# Mutating a nanobody against a phage head-tail adaptor

Target, the phage head-tail adaptor from Paucilactobacillus oligofermentans: MVAKIYKPHELNKVAQLGTTDFKRNEFTGVNLSTFVPQFTKIHYTSIKRTIEQKVGILGTELEHTIMIVVRHNPEFEEMEKVKVANGTEYDIVDVSADDSDNYITYDIITMRKSEKVEGA

Starting nanobody, numbered sequentially: EVQLVESGGGLVQPGGSLRLSCAASGYTSSINSMGWYRQAPGKGREFVAAITSKGRTKYADSVKGRFTISRDNSKNTVYLQMNSLRAEDTAVYYCAAKLRYRPDVLYWGQGTQVTVSS

Folding the sequences together gives this model.
């Protein structure tokens, strides 16, 4: 059984987790998404995939995703986006709870940078 | 590509009930949530209700207690049970879907008319 313990200072970056709501833009007629933060001070760190792991995700929905580690919160399974300090938004692909016998429980969030819809 | 087809609209008396259905087809495994918006004449399209694939629901304040959204995951269909209907509920009701991994985009059906009138 493999367990990893993250020291508190290793989660040294801050992000927001939340969902989207939609509001119709009266001038364009398009319903535009708005980020709605649900958690505003979530500490995280990034983790990298090994070369073997990167090869294993080629051609899947996980290609071009990155992973971050946060302290476990069961509500995170319902979150849709992560917004980091510089304003960059990521779409959450998966939230995996760490069920090991850790003294401190963590979630791994797999996410992809949000893309703006262009043209059309 | 996801396609949404609404049904169940019609004419109903105040205080009556209707049940709307929205069937999804195409890439339905990528649907994260489905819901309903409505648009009355001369107004913008407003949120009514939504349900996630895990069954979590959300309602506009104007319909809480009167409308119930539900989902049949085996048929990729959502239902909107509308009870105690009022004249102000008259609108075109649109089914909407939010796809997994694309929370910034809504996909729309063609709409179904609900008219509440004596």
């Amino acid at each position: 059984m493999v367990a990893k313990i993250y020291k508190p200072h290793e989660l040294n970056k801050v992000a927001q987790l939340g969902t989207t709501d939609f509001k119709r833009n009266e001038f364009t007629g398009v319903n535009l998404s708005t980020f709605v933060p649900q958690f505003t001070k979530i500490h995280y760190t990034s983790i990298k995939r090994t070369i073997e792991q990167k090869v294993g995700i080629l051609g899947t929905e996980l290609e071009h995703t990155i992973m971050i580690v946060v302290r476990h919160n069961p509500e995170f399974e319902e979150m849709e986006k992560v917004k980091v300090a510089n304003g960059t938004e990521y779409d959450i692909v998966d939230v995996s709870a760490d069920d090991s016998d850790n003294y401190i429980t963590y979630d791994i969030i797999t996410m992809r940078k949000s893309e703006k819809v262009e043209g059309a | 590509e996801v396609q949404l087809v609404e049904s169940g609209g019609g004419l109903v008396q105040p205080g009556g009930s209707l049940r709307l259905s929205c069937a999804a087809s195409g890439y339905t495994s990528s649907i994260n949530s489905m819901g309903w918006y409505r648009q009355a004449p001369g107004k913008g399209r407003e949120f009514v209700a939504a349900i996630t694939s895990k069954g979590r629901t959300k309602y506009a304040d104007s319909v809480k207690g009167r409308f119930t959204i539900s989902r049949d995951n085996s048929k990729n269909t959502v239902y909107l049970q509308m009870n105690s209907l009022r004249a102000e509920d008259t609108a075109v009701y649109y089914c909407a879907a939010k796809l997994r991994y694309r929370p910034d985009v809504l996909y729309w059906g063609q709409g179904t008319q609900v008219t509440v009138s004596s």

All structures and binding changes here are computed predictions, not measurements.

## K to S at position 54

Does K to S at CDR2 position 54 help or harm predicted binding?

Result: Neither, really. The binder trades a salt bridge with E77, on a target helix, for a hydrogen bond to neighboring E78, which may compensate. The starting design remains the current lead.

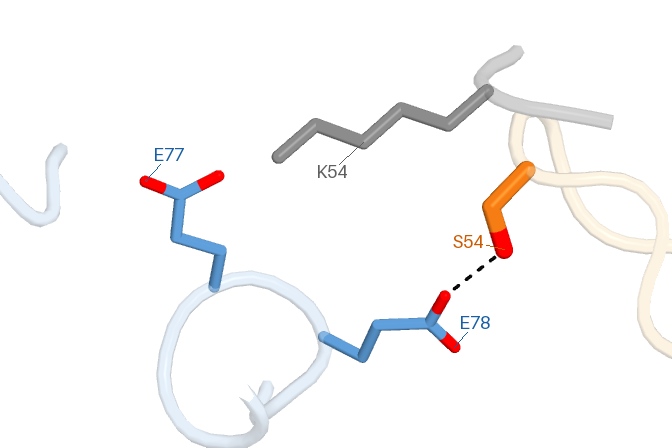
K to S at position 54 near target E77 and E78, with the old side chain gray, the new orange and target residues blue. Only one of the repeated predictions is pictured each time, with dashes for its possible hydrogen bonds; only those that persist from model to model count as bonds in the text.

## R to H at position 56

Is predicted binding weaker or stronger with R to H at CDR2 position 56?

Result: Stronger, and this variant becomes the current lead. Arginine's salt bridge with target E78 gives way to a faint histidine contact, so the contacts don't explain the gain.

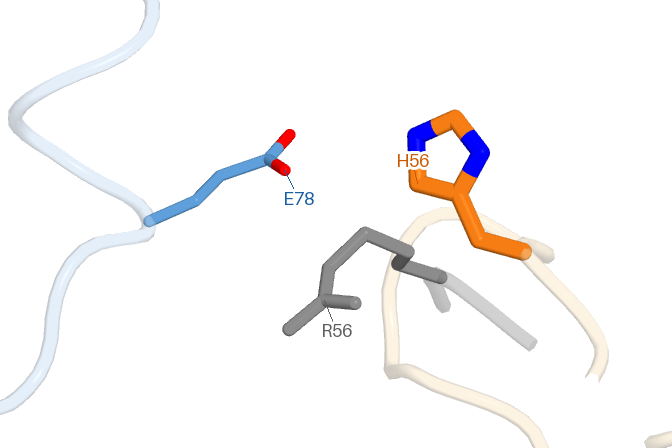
R to H at position 56 near target E78.

## P to V at position 103

Does P to V at CDR3 position 103 improve predicted binding, or is it a liability?

Result: It's a liability. Proline hydrogen-bonds through its backbone to target T20 and rests against E80, K81 and D91, all on strands. Valine loses that bond and the D91 contact, and binder K98 loosens its hold despite gains elsewhere. Proline's rigid ring may shape the loop.

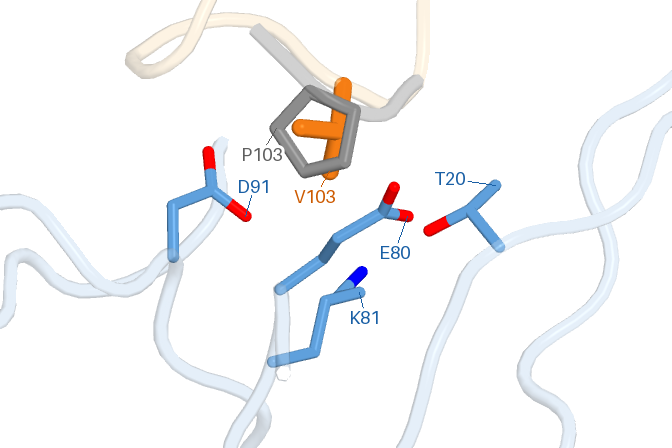
P to V at position 103 near target T20, E80, K81 and D91.

## K to R at position 58

Is K to R at CDR2 position 58 expected to help or harm binding?

Result: It harms greatly, leaving no reliable placement on the target. Lysine forms a salt bridge with target D21, but arginine is also positive, so charge alone cannot explain this.

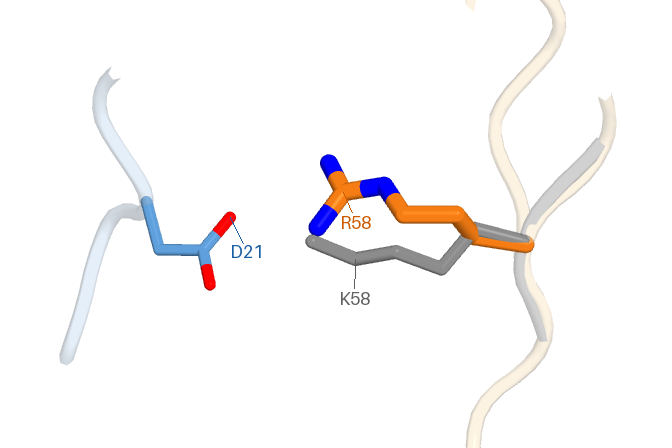
K to R at position 58, overlaid on the earlier pose near target D21.

## K to T at position 98, P to S at position 103

Weaker or stronger in the model: the binder with both CDR3 mutations?

Result: Far weaker, with no dependable binding position. Binder K98 hydrogen-bonds to target T20, touches F22 and forms a salt bridge with E80. Short, neutral threonine cannot make that bridge, but serine also removes proline's rigidity, so either could be responsible.

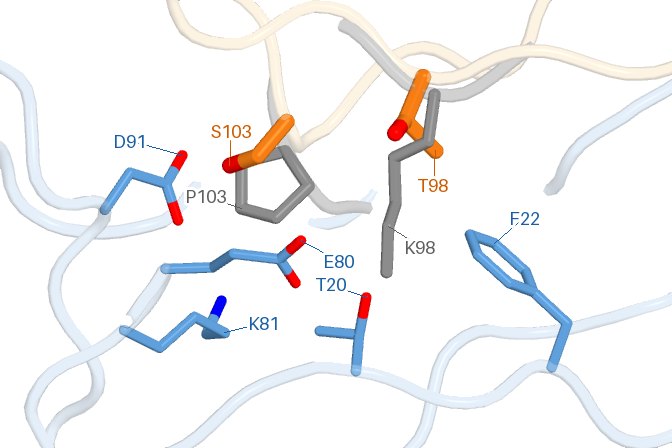
The mutations at 98 and 103, overlaid on the earlier pose near target T20, F22, E80, K81 and D91.

## R to G at position 100, D to V at position 104

Do these CDR3 mutations improve predicted binding, or are they a liability?

Result: They're a serious liability, and placement becomes uncertain. Binder R100 only grazes target I92, whereas D104 hydrogen-bonds to S33 and pairs with K81's positive charge. Valine's side chain can do neither, though glycine might also loosen the loop.

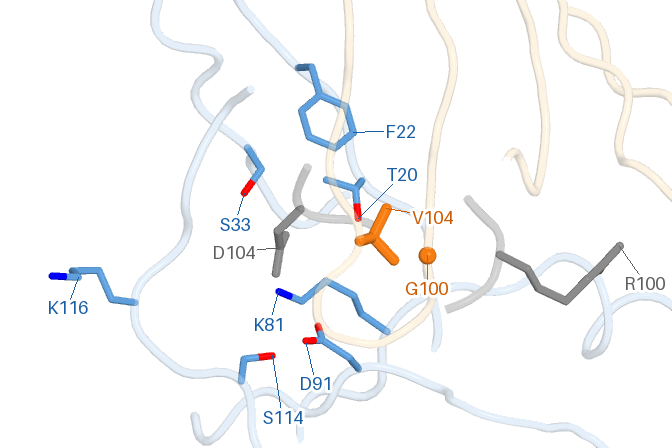
The mutations at 100 and 104 near target S33, K81 and D91.

## R to P at position 100, P to F at position 103

Does this pair help or harm modelled binding?

Result: It harms greatly, and no convincing complex emerges. Adding one proline and replacing another with a bulky ring could reshape CDR3, though their effects cannot be separated.

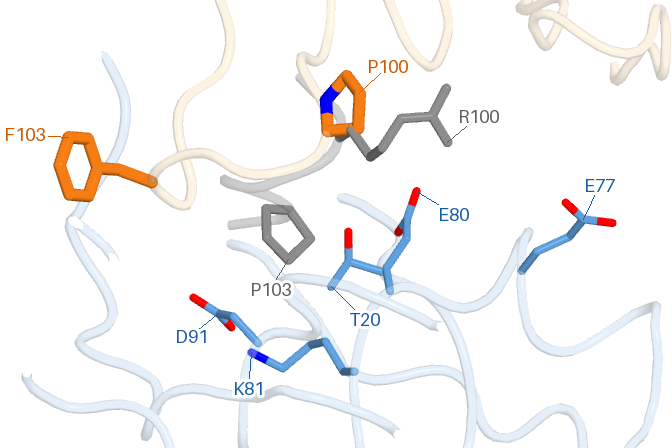
The mutations at 100 and 103, overlaid on the earlier pose near target T20, E80, K81 and D91.

## D to S at position 104

Is predicted binding weaker or stronger with D to S at position 104?

Result: Far weaker, without a reliable placement. Serine can hydrogen-bond but cannot keep the salt bridge with target K81. Aspartate's charge seems valuable despite lying near the target's negative D91.

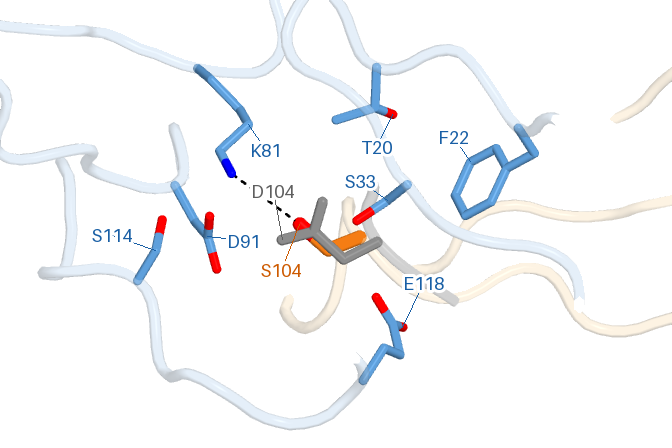
D to S at position 104 near target S33, K81 and D91.

## K to R at position 54, L to W at position 106

Do these CDR2 and CDR3 mutations improve predicted binding, or are they a liability?

Result: They improve it, and both enter the current lead. Leucine touches only target F22, while tryptophan's broad ring covers T20, D21, F22 and S33 and hydrogen-bonds to S33. Position 54's salt bridge moves from target E77 to E78.

The binder also shifts, bringing its framework Y37 into hydrogen bonds with target D21 and the F22 backbone, while its K58 loses the bridge to D21. This variant alone cannot apportion the credit.

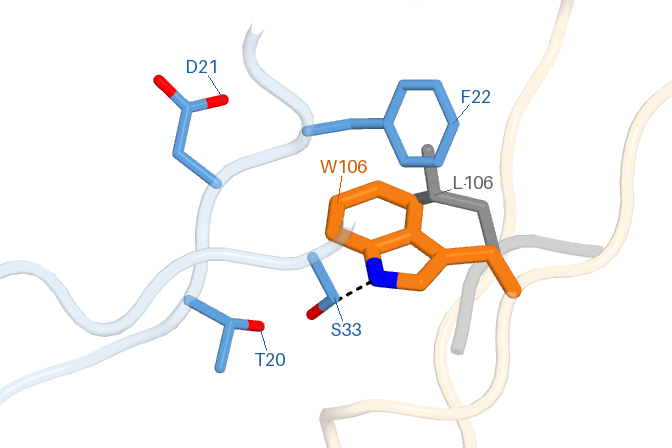
L to W at position 106 near target T20, D21, F22 and S33.

## R to K at position 102, W to E at position 106

Are these CDR3 mutations expected to help or harm binding?

Result: They harm greatly, leaving the binding position unresolved. Lysine could in principle preserve arginine's salt bridge with target E115. Glutamate removes the aromatic surface and puts negative charge near target D21, making it the likelier, though unproven, cause.

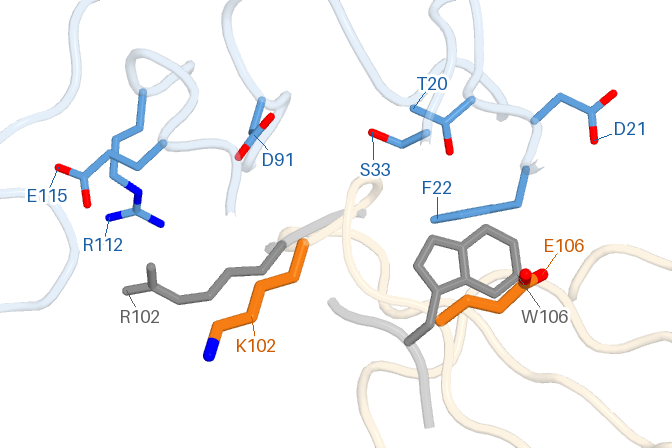
The mutations at 102 and 106 near target D21, F22, S33 and E115.

## K to T at position 58

Weaker or stronger in the model: the binder with K to T at position 58?

Result: Far weaker, with no trustworthy placement. Binder K58 now only brushes target T19, so the contacts explain neither this loss nor the earlier one with arginine.

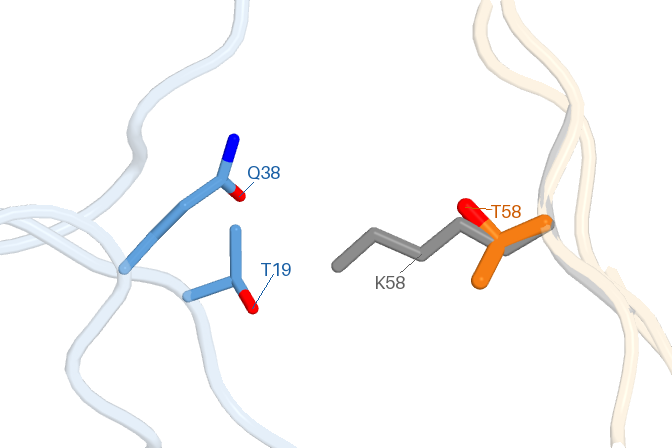
K to T at position 58, overlaid on the earlier pose near target T19 and Q38.

## Y to G at position 101

Does Y to G at CDR3 position 101 improve predicted binding, or is it a liability?

Result: It improves binding, and this variant becomes the current lead. Tyrosine lies against target V93, its backbone hydrogen-bonded to R112; glycine only skims these residues, D91 and I92. Binder T52 gains contact with target E78. Perhaps a smaller, more flexible residue lets the binder settle better.

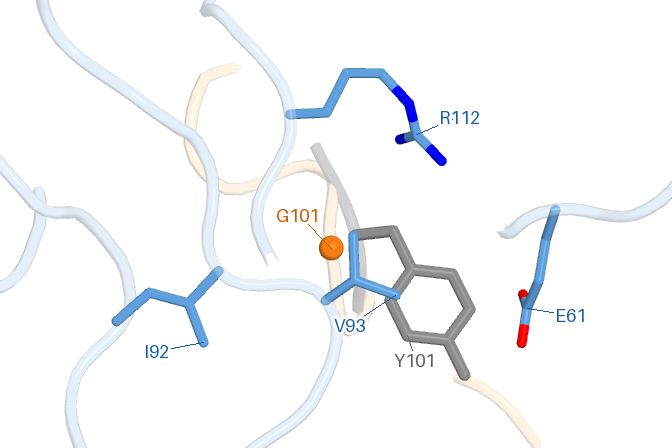
Y to G at position 101 near target I92, V93 and R112.

## P to F at position 103

On its own, does P to F at position 103 help or harm predicted binding?

Result: It harms greatly. Phenylalanine still touches target E80 and D91 but loses K81 and proline's backbone hydrogen bonds to T20 and S33. Binder W106 also loses its bond to target S33. New contacts elsewhere in CDR3 apparently cannot compensate.

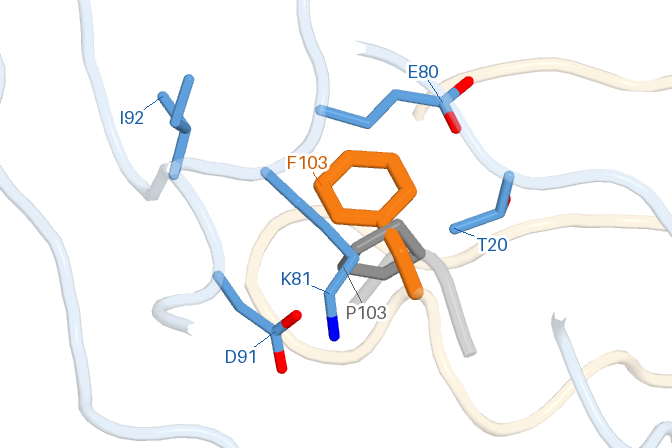
P to F at position 103 near target T20, E80, K81 and D91.

## P to I at position 103

Is predicted binding weaker or stronger with P to I at position 103?

Result: Far weaker, and no credible complex forms. As with valine and phenylalanine, hydrophobicity seems no substitute for the backbone shape that proline presents to target T20 and S33.

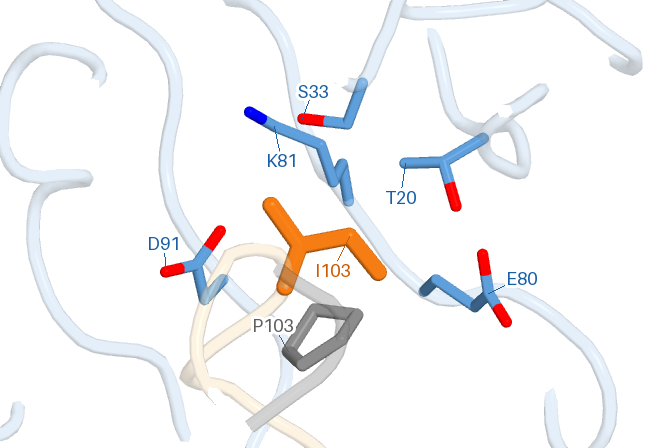
P to I at position 103 near target T20, S33, E80, K81 and D91.

## R to H at position 54, W to V at position 106

Does this pair improve modelled binding, or is it a liability?

Result: It's a serious liability. Histidine replaces arginine's salt bridge, now with target E77, with hydrogen bonds to E77 and E78. Valine touches target F22 and N31 but gives up T20, D21 and S33, and binder R45 approaches the target's like-charged R24. Position 54 tolerated serine earlier, so losing tryptophan probably matters more.

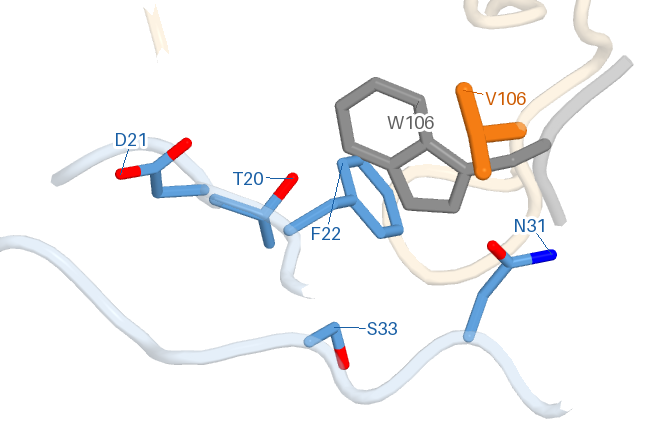
W to V at position 106 near target T20, D21, F22, N31 and S33.

## G to F at position 101, D to W at position 104

Are these CDR3 mutations expected to help or harm binding?

Result: They harm greatly, leaving no dependable placement. Phenylalanine restores bulk where removing it was favored, and tryptophan cannot form aspartate's salt bridge with target K81. Either could contribute.

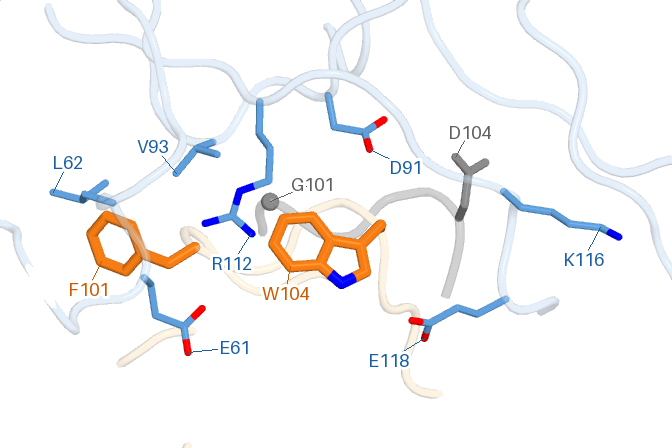
The mutations at 101 and 104 near target D91, V93 and R112.

## R to K at position 54

Weaker or stronger in the model: the binder with R to K at position 54?

Result: Neither, so the current lead keeps arginine. Lysine loses the salt bridge and only grazes target E77 and E78, at no clear cost. This suggests that tryptophan at 106 supplied most of their earlier joint gain.

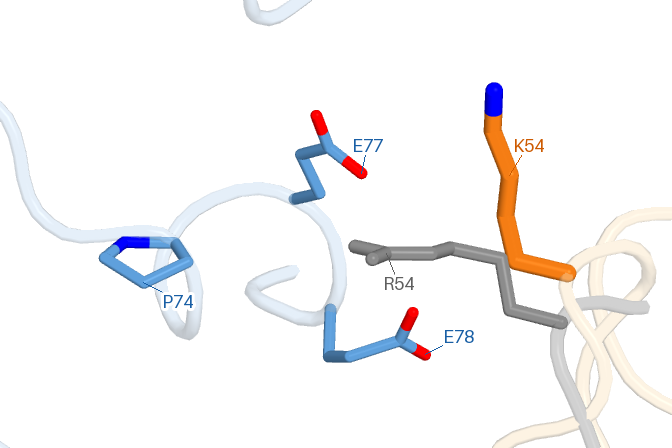
R to K at position 54 near target E77 and E78.

## What this target wants from a binder

The best design carries K to R at position 54, R to H at 56, Y to G at 101 and L to W at 106. Its predicted binding is far better than the starting design's, with moderate confidence in the interface.

Final sequence: EVQLVESGGGLVQPGGSLRLSCAASGYTSSINSMGWYRQAPGKGREFVAAITSRGHTKYADSVKGRFTISRDNSKNTVYLQMNSLRAEDTAVYYCAAKLRGRPDVWYWGQGTQVTVSS

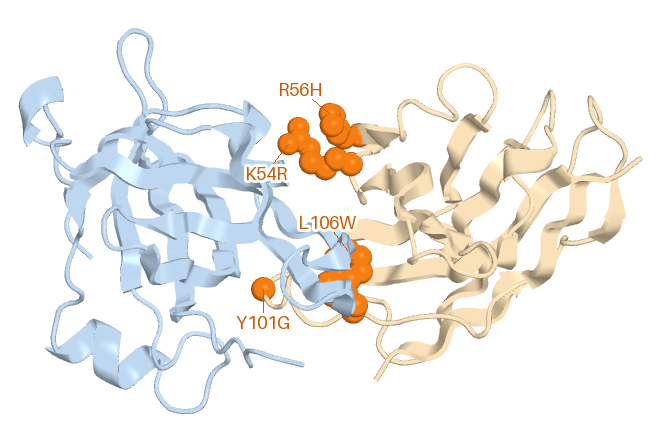
The final complex, with the target pale blue, the binder pale orange and mutated side chains as orange spheres.

The predictions favor a CDR3 fitted to the target's strands: rigid proline at 103 with backbone bonds to target T20 and S33, negative aspartate at 104 facing target K81, and a large aromatic at 106 covering target T20 to F22. Binder K98 supplies positive charge for target E80, though it is never mutated alone, and framework Y37 and W108 lie against target F22.

The predictions also prefer glycine to tyrosine at binder position 101 and histidine to arginine at 56, while 54 tolerates serine, lysine or arginine. They disfavor replacing binder K58 or P103, neutralizing D104 and, less certainly, putting a small or acidic side chain at 106.